# Shaping an antibody Fv against a bacterial ribosomal subunit interface protein

The target is a bacterial ribosomal subunit interface protein, or possibly one domain of it.

Target sequence: MRVSIAARSFKASNKLQDYATTEVQRLKKYFDNIIDCDIILSYQKENKTCEILLTVYGTVLKAKDQKDDFYKSINSTVNKLEQQVKKYKQKMRKR

Starting Fv: VH: QVQLVQSGAEVKKPGASVKVSCKAFGYTFTNSMMHWVRQAPGQGLEWVGWIHDKFSKINYAQKFQGRVTMTRDTSISTAYMELSRLRSDDTAVYYCARTNERTGAMDIWGQGTMVTVSS VL: DIQMTQSPSSVSASVGDRVTIACRASESVNSYLNWYQQRPGKAPQLLIYAASNLQSGVPSRFSGSGSGTDFTLTINSLQPEDFATYYCQQFYSLPITFGGGTKLEIK

Computed backbone of the complex, before any changes:
Amino acid sequence: MRVSIAARSFKASNKLQDYATTEVQRLKKYFDNIIDCDIILSYQKENKTCEILLTVYGTVLKAKDQKDDFYKSINSTVNKLEQQVKKYKQKMRKR
Amino acid sequence: QVQLVQSGAEVKKPGASVKVSCKAFGYTFTNSMMHWVRQAPGQGLEWVGWIHDKFSKINYAQKFQGRVTMTRDTSISTAYMELSRLRSDDTAVYYCARTNERTGAMDIWGQGTMVTVSS
Amino acid sequence: DIQMTQSPSSVSASVGDRVTIACRASESVNSYLNWYQQRPGKAPQLLIYAASNLQSGVPSRFSGSGSGTDFTLTINSLQPEDFATYYCQQFYSLPITFGGGTKLEIK
């Protein structure tokens, strides 16, 4: 799984980038055909937004969340993607 | 009926560019990948790259990186592939093909566009 | 890149025969392998997705099997319309890669 991180209008620390990378690797537990993961971090005032585009071979799964802290927004966004990955795997096997 | 209809055949000289279009008819799709696959005369299938239906997500095969550009106009359900700095070994039929988002397989193919590069 | 090797490159057979075509991946693709049929002068058409699932509208004489690195396409009771070239394709990782094709010719 290729992971890329884009921070819009700021420079993400190495610690933040490592956290984001580690969190998205959890998704491999639920589906073995995740091709790309694009993480987009942005903020405006106190709103720290994480958007993740997760490429599986048939489509892209997208989740987005914002919190007052990037670690929280990343975790929340990954949790949303986890549910989508589980549903996608089920749809793939059935049809 | 779902169809992909491609633009007509093209004859180009080395060094030129070509832009092939692929228009979708017969259903609304919002979350598929559009692939471009080529086939030189008498040869097999070669993946050129893909572009997502909705998001700005694109991947090219390394061989074409720097020479290929894939774009899309969602308002008219049309995908485009542009290949620049053409050479004679780019002569091929170029297909667009869409994945079924549930299965990930290319279940709908365009009719192909012959691109001939000759001096 | 994952290389896909098909064998044989061509096969000559008669109507009614049973034909088996092999596809081998250079590394595991789990079950993420598709099969396509290409009749002369036509675009490819999907036959089998995810190793063993028959695409809608494809006759039941076609079947796929395998996982990991070794896959087969089987045609039972060959019909005149089955004379074509067959390609396997992995979709486990980028770049997407196809086998070299197997041309099925009438004897």

The site centres on the target's Y57–G58 loop. Strands beside it supply T59, V60 and the acidic D36 and D38, another loop supplies D32 and N33, and a helix carries Y88, K91 and M92.

Every structure here, and every gain, loss or neutral effect, is a computational estimate rather than a measurement. Binder residues are marked VH or VL and numbered sequentially along each chain. Each mutant is made from, and compared with, the template, meaning the best design so far.

## 1. VH E101→Y

Problem: In CDR-H3, VH E101 hydrogen-bonds through its backbone to target Y88. What happens when the acid becomes an aromatic?

Solution: Predicted binding is essentially unchanged, and the template stays. Tyrosine keeps the bond and rests against target T59 and Y88, while VH H52 replaces VH N31 as a side-chain hydrogen-bond partner of target T59. A backbone bond needs no particular side chain, which may explain the tolerance.

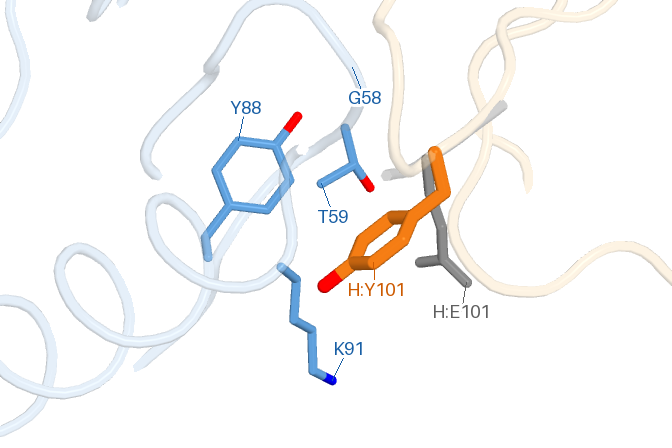
VH E101→Y beside target G58, T59, Y88 and K91, with the old side chain gray, the new one orange and target residues blue. Throughout, dashed lines are the polar contacts of just the one model drawn; the text follows the consensus of the predictions, so the two can differ.

## 2. VH F55→Y + VH G104→Q

Problem: VH F55 in CDR-H2 lies against target L53, V60 and K62, while VH G104 in CDR-H3 only grazes target Y57 and G58. How do larger, more polar residues fare?

Solution: Predicted binding is improved, and both edits enter the template. VH Y55 keeps the same neighbours. VH Q104 settles against target Y57 and G58 and hydrogen-bonds to their backbone. An amide reaching exposed backbone is a plausible source of the gain, though neither edit is tested alone.

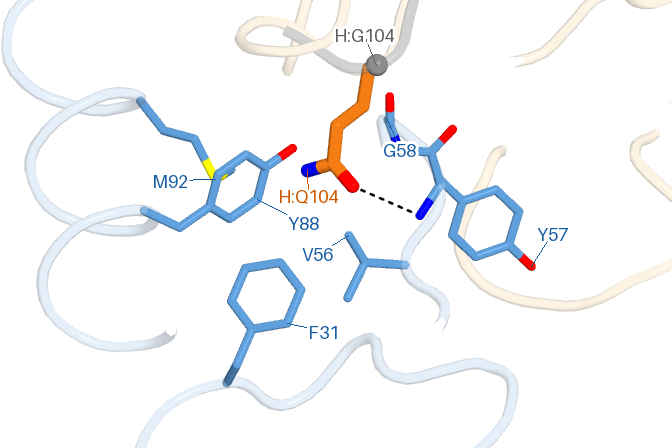
VH G104→Q with target Y57, G58, Y88 and M92.

## 3. VL Y49→R

Problem: The framework residue VL Y49 has no lasting contact with the target. Does a positive charge here matter?

Solution: The mutant leaves predicted binding about unchanged and is not kept. Arginine finds no steady partner either, so the position probably lies outside the working interface.

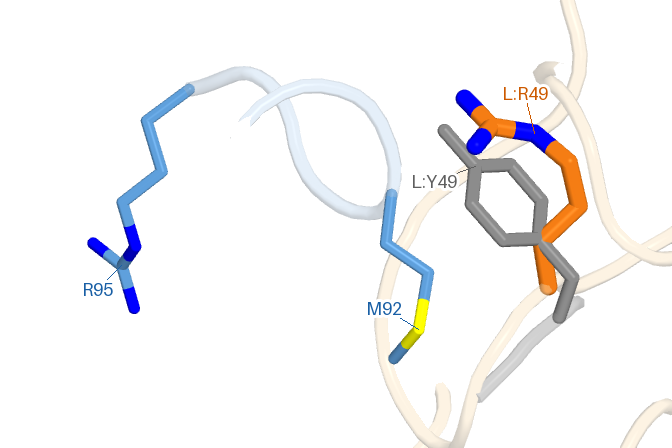
VL Y49→R with target M92 and R95.

## 4. VH N31→S + VH Q104→Y + VL F91→S

Problem: VH N31 in CDR-H1 hydrogen-bonds to target T59 and V60, and VH Q104 to the target's Y57–G58 backbone. VL F91 in CDR-L3 leans on target Y57 and bonds through its backbone to target N33. What follows from shrinking two residues and enlarging one?

Solution: This mutant is inferior by the score, so the template stands. VH Y104 reaches target F31, Y88 and M92 and bonds to Y88, but gives up the bonds to the loop. VH S31 retains only its backbone bond, while VL S91 keeps the old partners. The lost hydrogen bonds may outweigh the wider contact, but the edits cannot be separated.

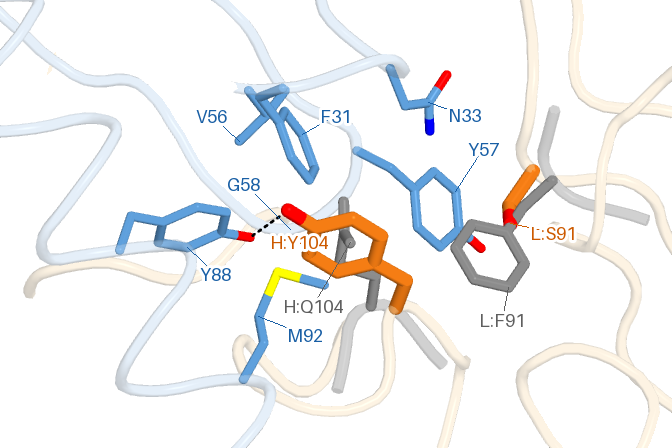
VH Q104→Y + VL F91→S with target F31, N33, Y57, G58, Y88 and M92.

## 5. VL Y92→S

Problem: VL Y92 in CDR-L3 merely brushes target N33 and Y57. What does removing its ring do?

Solution: Predicted binding is improved, and VL S92 is carried forward. Serine is just as marginal a contact, although VH Q104 now reaches target M92. The contacts do not clearly explain the gain.

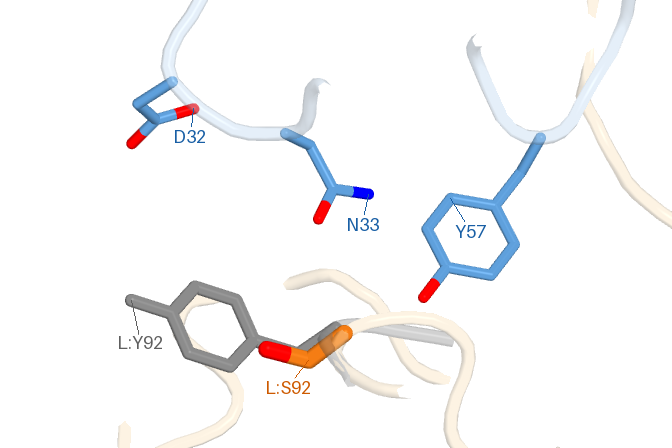
VL Y92→S with target D32, N33 and Y57.

## 6. VH Y55→F + VL F91→H + VL I96→L

Problem: VH Y55 touches target V60 and K62. In CDR-L3, VL F91 and VL I96 both meet target Y57, and the former's backbone bonds to target N33. Are residues of similar size interchangeable here?

Solution: Together they reduce predicted binding, and none is kept. Each new residue retains its partners, though VH Q104 loses its packing against target G58. A more polar ring, altered branching or the missing hydroxyl could be responsible; the contacts cannot tell us which.

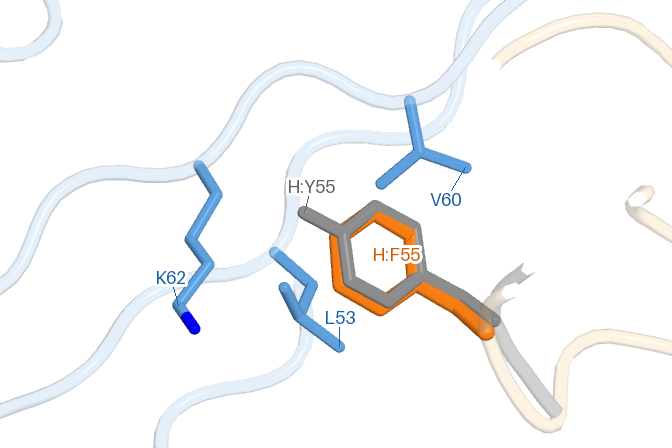
VH Y55→F with target L53, V60 and K62.

## 7. VH M33→N

Problem: VH M33 in CDR-H1 rests against target T59. How does a short amide compare?

Solution: Predicted binding is greatly reduced, and methionine stays. Asparagine hydrogen-bonds to the backbone of target Y57 but leaves target T59, and VH N31 loses its bond to target V60. The position seems to need nonpolar bulk. Burying an amide means stripping away its water, a cost the new bond may not repay.

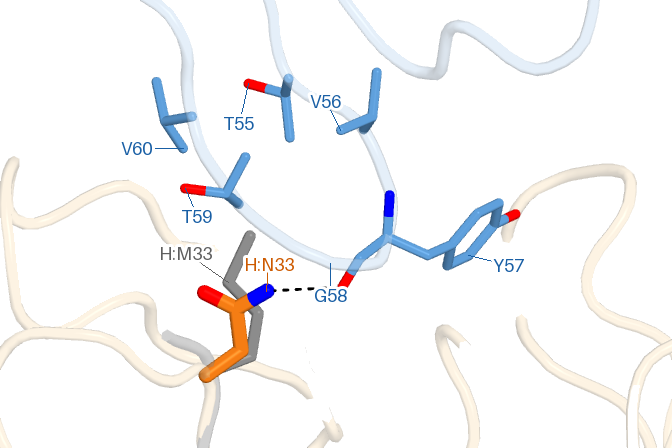
VH M33→N with the target stretch from T55 to V60.

## 8. VH K57→W + VL L94→M

Problem: VH K57 in CDR-H2 forms salt bridges with target D36 and D38 and touches target T55, but sits near the like charge of target R2. VL L94 in CDR-L3 contacts target I35 and Y57, bonding to the latter through its backbone. What do tryptophan and methionine bring?

Solution: The mutant is far inferior by the score and is dropped. Its complex cannot be modelled with confidence, so the new contacts are unknown. Trading salt bridges for a bulky neutral ring is a likely cause, though the VL edit may contribute.

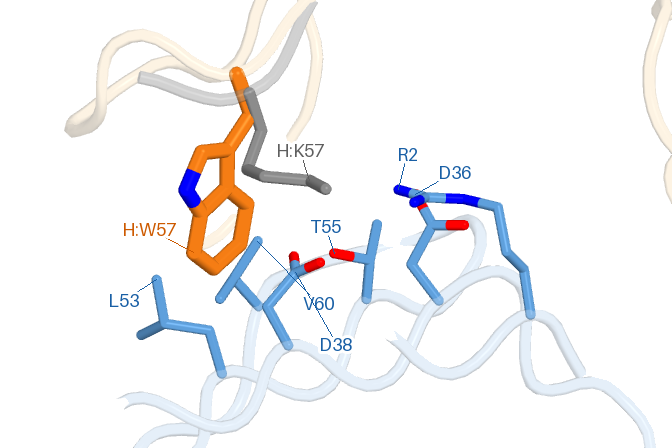
VH K57→W, laid onto the template's pose, with target R2, D36, D38 and T55.

## 9. VL F91→Y + VL S92→K

Problem: VL F91 engages target Y57 and N33, which VL S92 only skims. What comes of adding a hydroxyl and a positive charge?

Solution: Predicted binding is reduced, leaving the template as it is. VL Y91 reproduces the phenylalanine's contacts. VL K92 grazes target D32 and N33 without forming a salt bridge. A long, unpaired lysine may be a burden, but the contacts give no firm explanation.

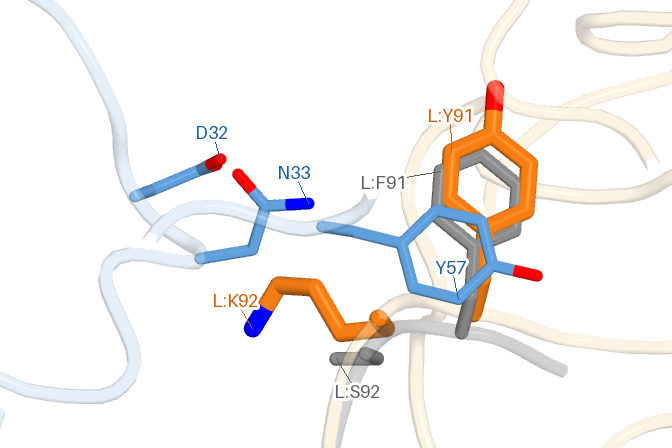
VL F91→Y + VL S92→K with target D32, N33 and Y57.

## 10. VH M33→F + VH R102→L + VL F91→Y

Problem: VH M33 touches target T59. VH R102 in CDR-H3 lies along target K91 and M92 and bonds to the backbone of target K94. VL F91 meets target N33 and Y57. How does this combination compare?

Solution: It is superior by the score and becomes the template. VH F33 spans target Y57, G58 and T59, VH L102 lies against target Y88 and K91, and VL Y91 keeps the earlier contacts. The VH ring may cover the loop better, and leucine may ease repulsion from a basic stretch of the target, but no single edit can claim the gain. VL Y91 also appears in mutant 9, so it does not decide the outcome alone.

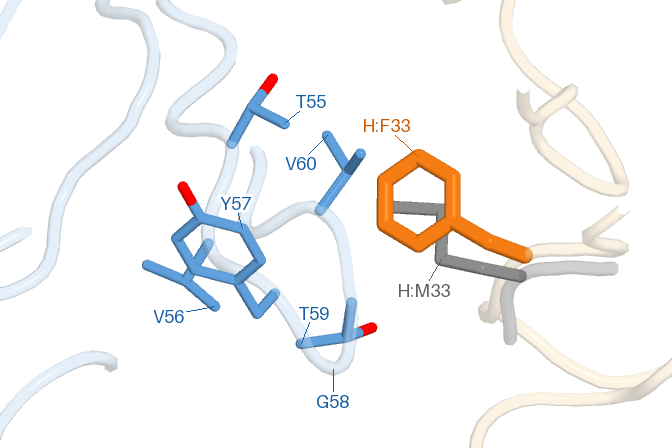
VH M33→F with target Y57, G58, T59 and their neighbours.

## 11. VH T99→W + VH L102→I

Problem: In CDR-H3, VH T99 sits against target G58, and VH L102 against target Y88 and K91. What is the effect of a large ring and a shifted branch?

Solution: Predicted binding is sharply reduced, and neither edit survives. VH W99 contacts target Y57 and G58 and bonds to the Y57 backbone, while VH I102 trades target Y88 for R95. Meanwhile VH F33, VH Q104 and VL I96 each lose some contact with the central loop, suggesting that tryptophan crowds its neighbours.

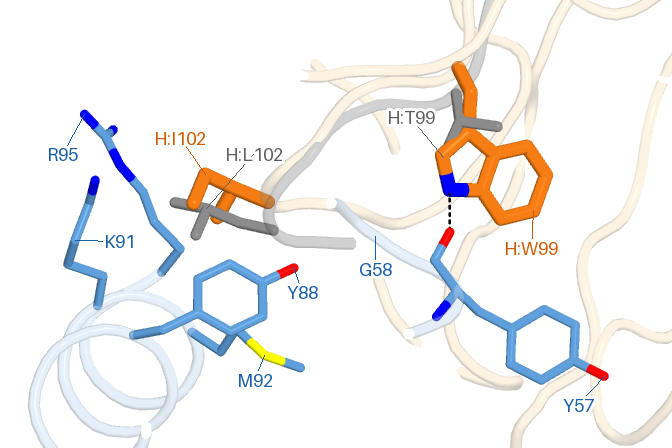
VH T99→W + VH L102→I with target Y57, G58, Y88, K91 and R95.

## 12. VL S93→G

Problem: VL S93 in CDR-L3 hydrogen-bonds through its backbone to target Y57. Does its side chain count?

Solution: With glycine, predicted binding is about unchanged, and the template keeps serine. The backbone bond persists, so the side chain probably contributes little.

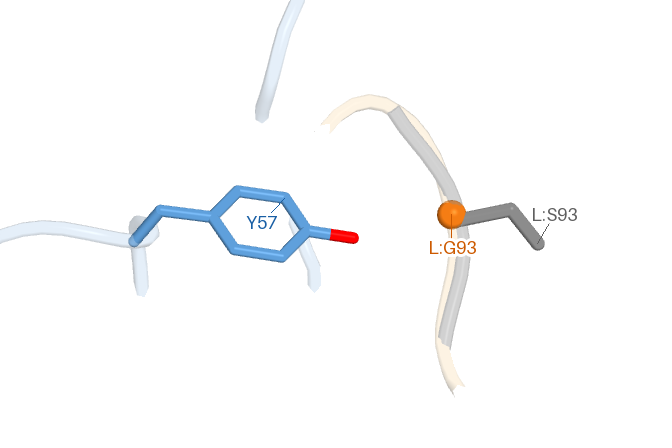
VL S93→G with target Y57.

## 13. VH Q104→R + VL L94→I

Problem: VH Q104 now rests on target Y57 and G58. VL L94 touches target I35 and Y57, with a backbone bond to the latter. How do arginine and isoleucine fare?

Solution: They are far inferior by the score and are discarded. VH R104 adds target F31 and M92 and bonds to the backbone of target Y57. However, VL I94 keeps only target I35, and VL S93 and VH F33 also lose their hold on target Y57. Loosening the grip on that tyrosine may be the cost, whichever edit causes it.

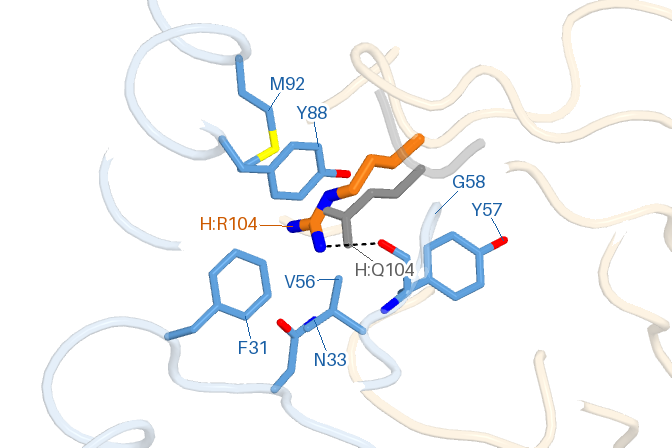
VH Q104→R with target F31, Y57, G58 and M92.

## 14. VH F33→N

Problem: VH F33 covers target Y57, G58 and T59. What does asparagine do in this newer template?

Solution: Once more predicted binding is greatly reduced, so phenylalanine remains. Asparagine bonds to the backbone of target Y57, but the ring's contacts vanish, as do the side-chain bonds from VH N31 to target T59 and V60. Together with mutant 7, this points to a need for hydrophobic bulk.

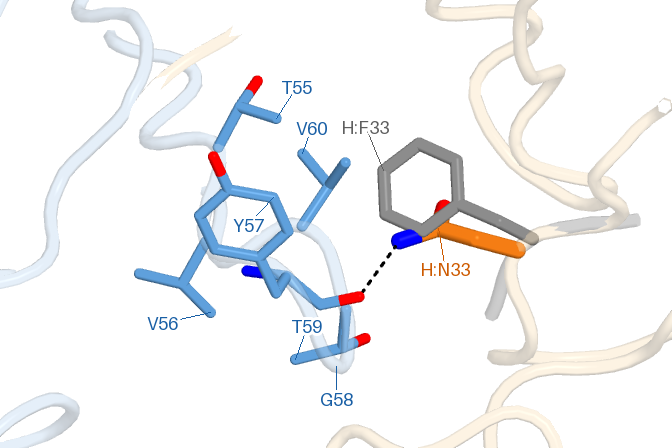
VH F33→N with target residues T55 to V60.

## 15. VL S92→A

Problem: VL S92 makes only glancing contact with target N33 and Y57. Does its hydroxyl matter?

Solution: Predicted binding is effectively unchanged, and serine stays. Alanine brushes the same residues. Given the results with tyrosine and lysine, small size may matter more here than hydrogen bonding.

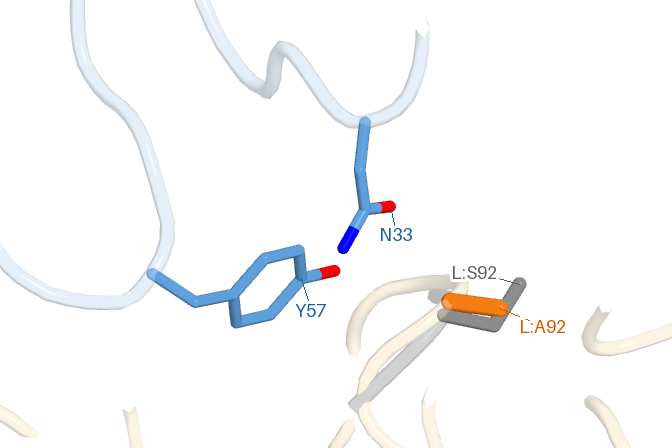
VL S92→A with target N33 and Y57.

## What this target wants from a binder

The best design is mutant 10, which is far superior to the start by the score. It carries VH M33→F + VH F55→Y + VH R102→L + VH G104→Q + VL F91→Y + VL Y92→S, and its interface is predicted with confidence.

Final Fv: VH: QVQLVQSGAEVKKPGASVKVSCKAFGYTFTNSFMHWVRQAPGQGLEWVGWIHDKYSKINYAQKFQGRVTMTRDTSISTAYMELSRLRSDDTAVYYCARTNELTQAMDIWGQGTMVTVSS VL: DIQMTQSPSSVSASVGDRVTIACRASESVNSYLNWYQQRPGKAPQLLIYAASNLQSGVPSRFSGSGSGTDFTLTINSLQPEDFATYYCQQYSSLPITFGGGTKLEIK

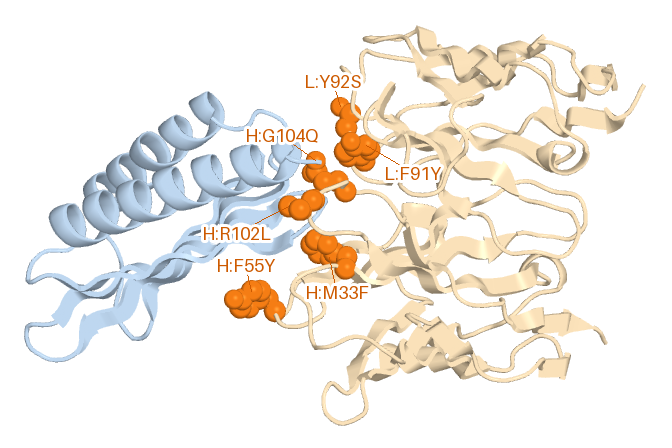
The whole final complex, with the target pale blue, the binder pale orange and side chains that differ from the start as orange spheres.

Above all, the predictions favor enclosing the target's Y57–G58 loop from both chains. VH 33 needs a large hydrophobic side chain, with phenylalanine in the best design. Compact VH T99 and the neutral amide of VH Q104 complete one side, and aromatic VL Y91 with aliphatic VL L94 and VL I96 forms the other, although these preferences come from combined edits. VL 92 does best when small, and VL 93 contributes through its backbone.

Around this centre, the favored design keeps VH N31 bonded to target T59 and V60, VH K57 paired with target D36 and D38, and VL Y32 bonded to target D32. It sets the rings of VH W50 and VH Y55 against the strands, and nonpolar VH L102 against the helix.

The predictions argue most directly against asparagine at VH 33. Less certainly, they disfavor tryptophan at VH 57 or VH 99, tyrosine or arginine at VH 104, and replacing VL L94. New contacts at an edited position tend not to help when its neighbours lose their grip on the central loop.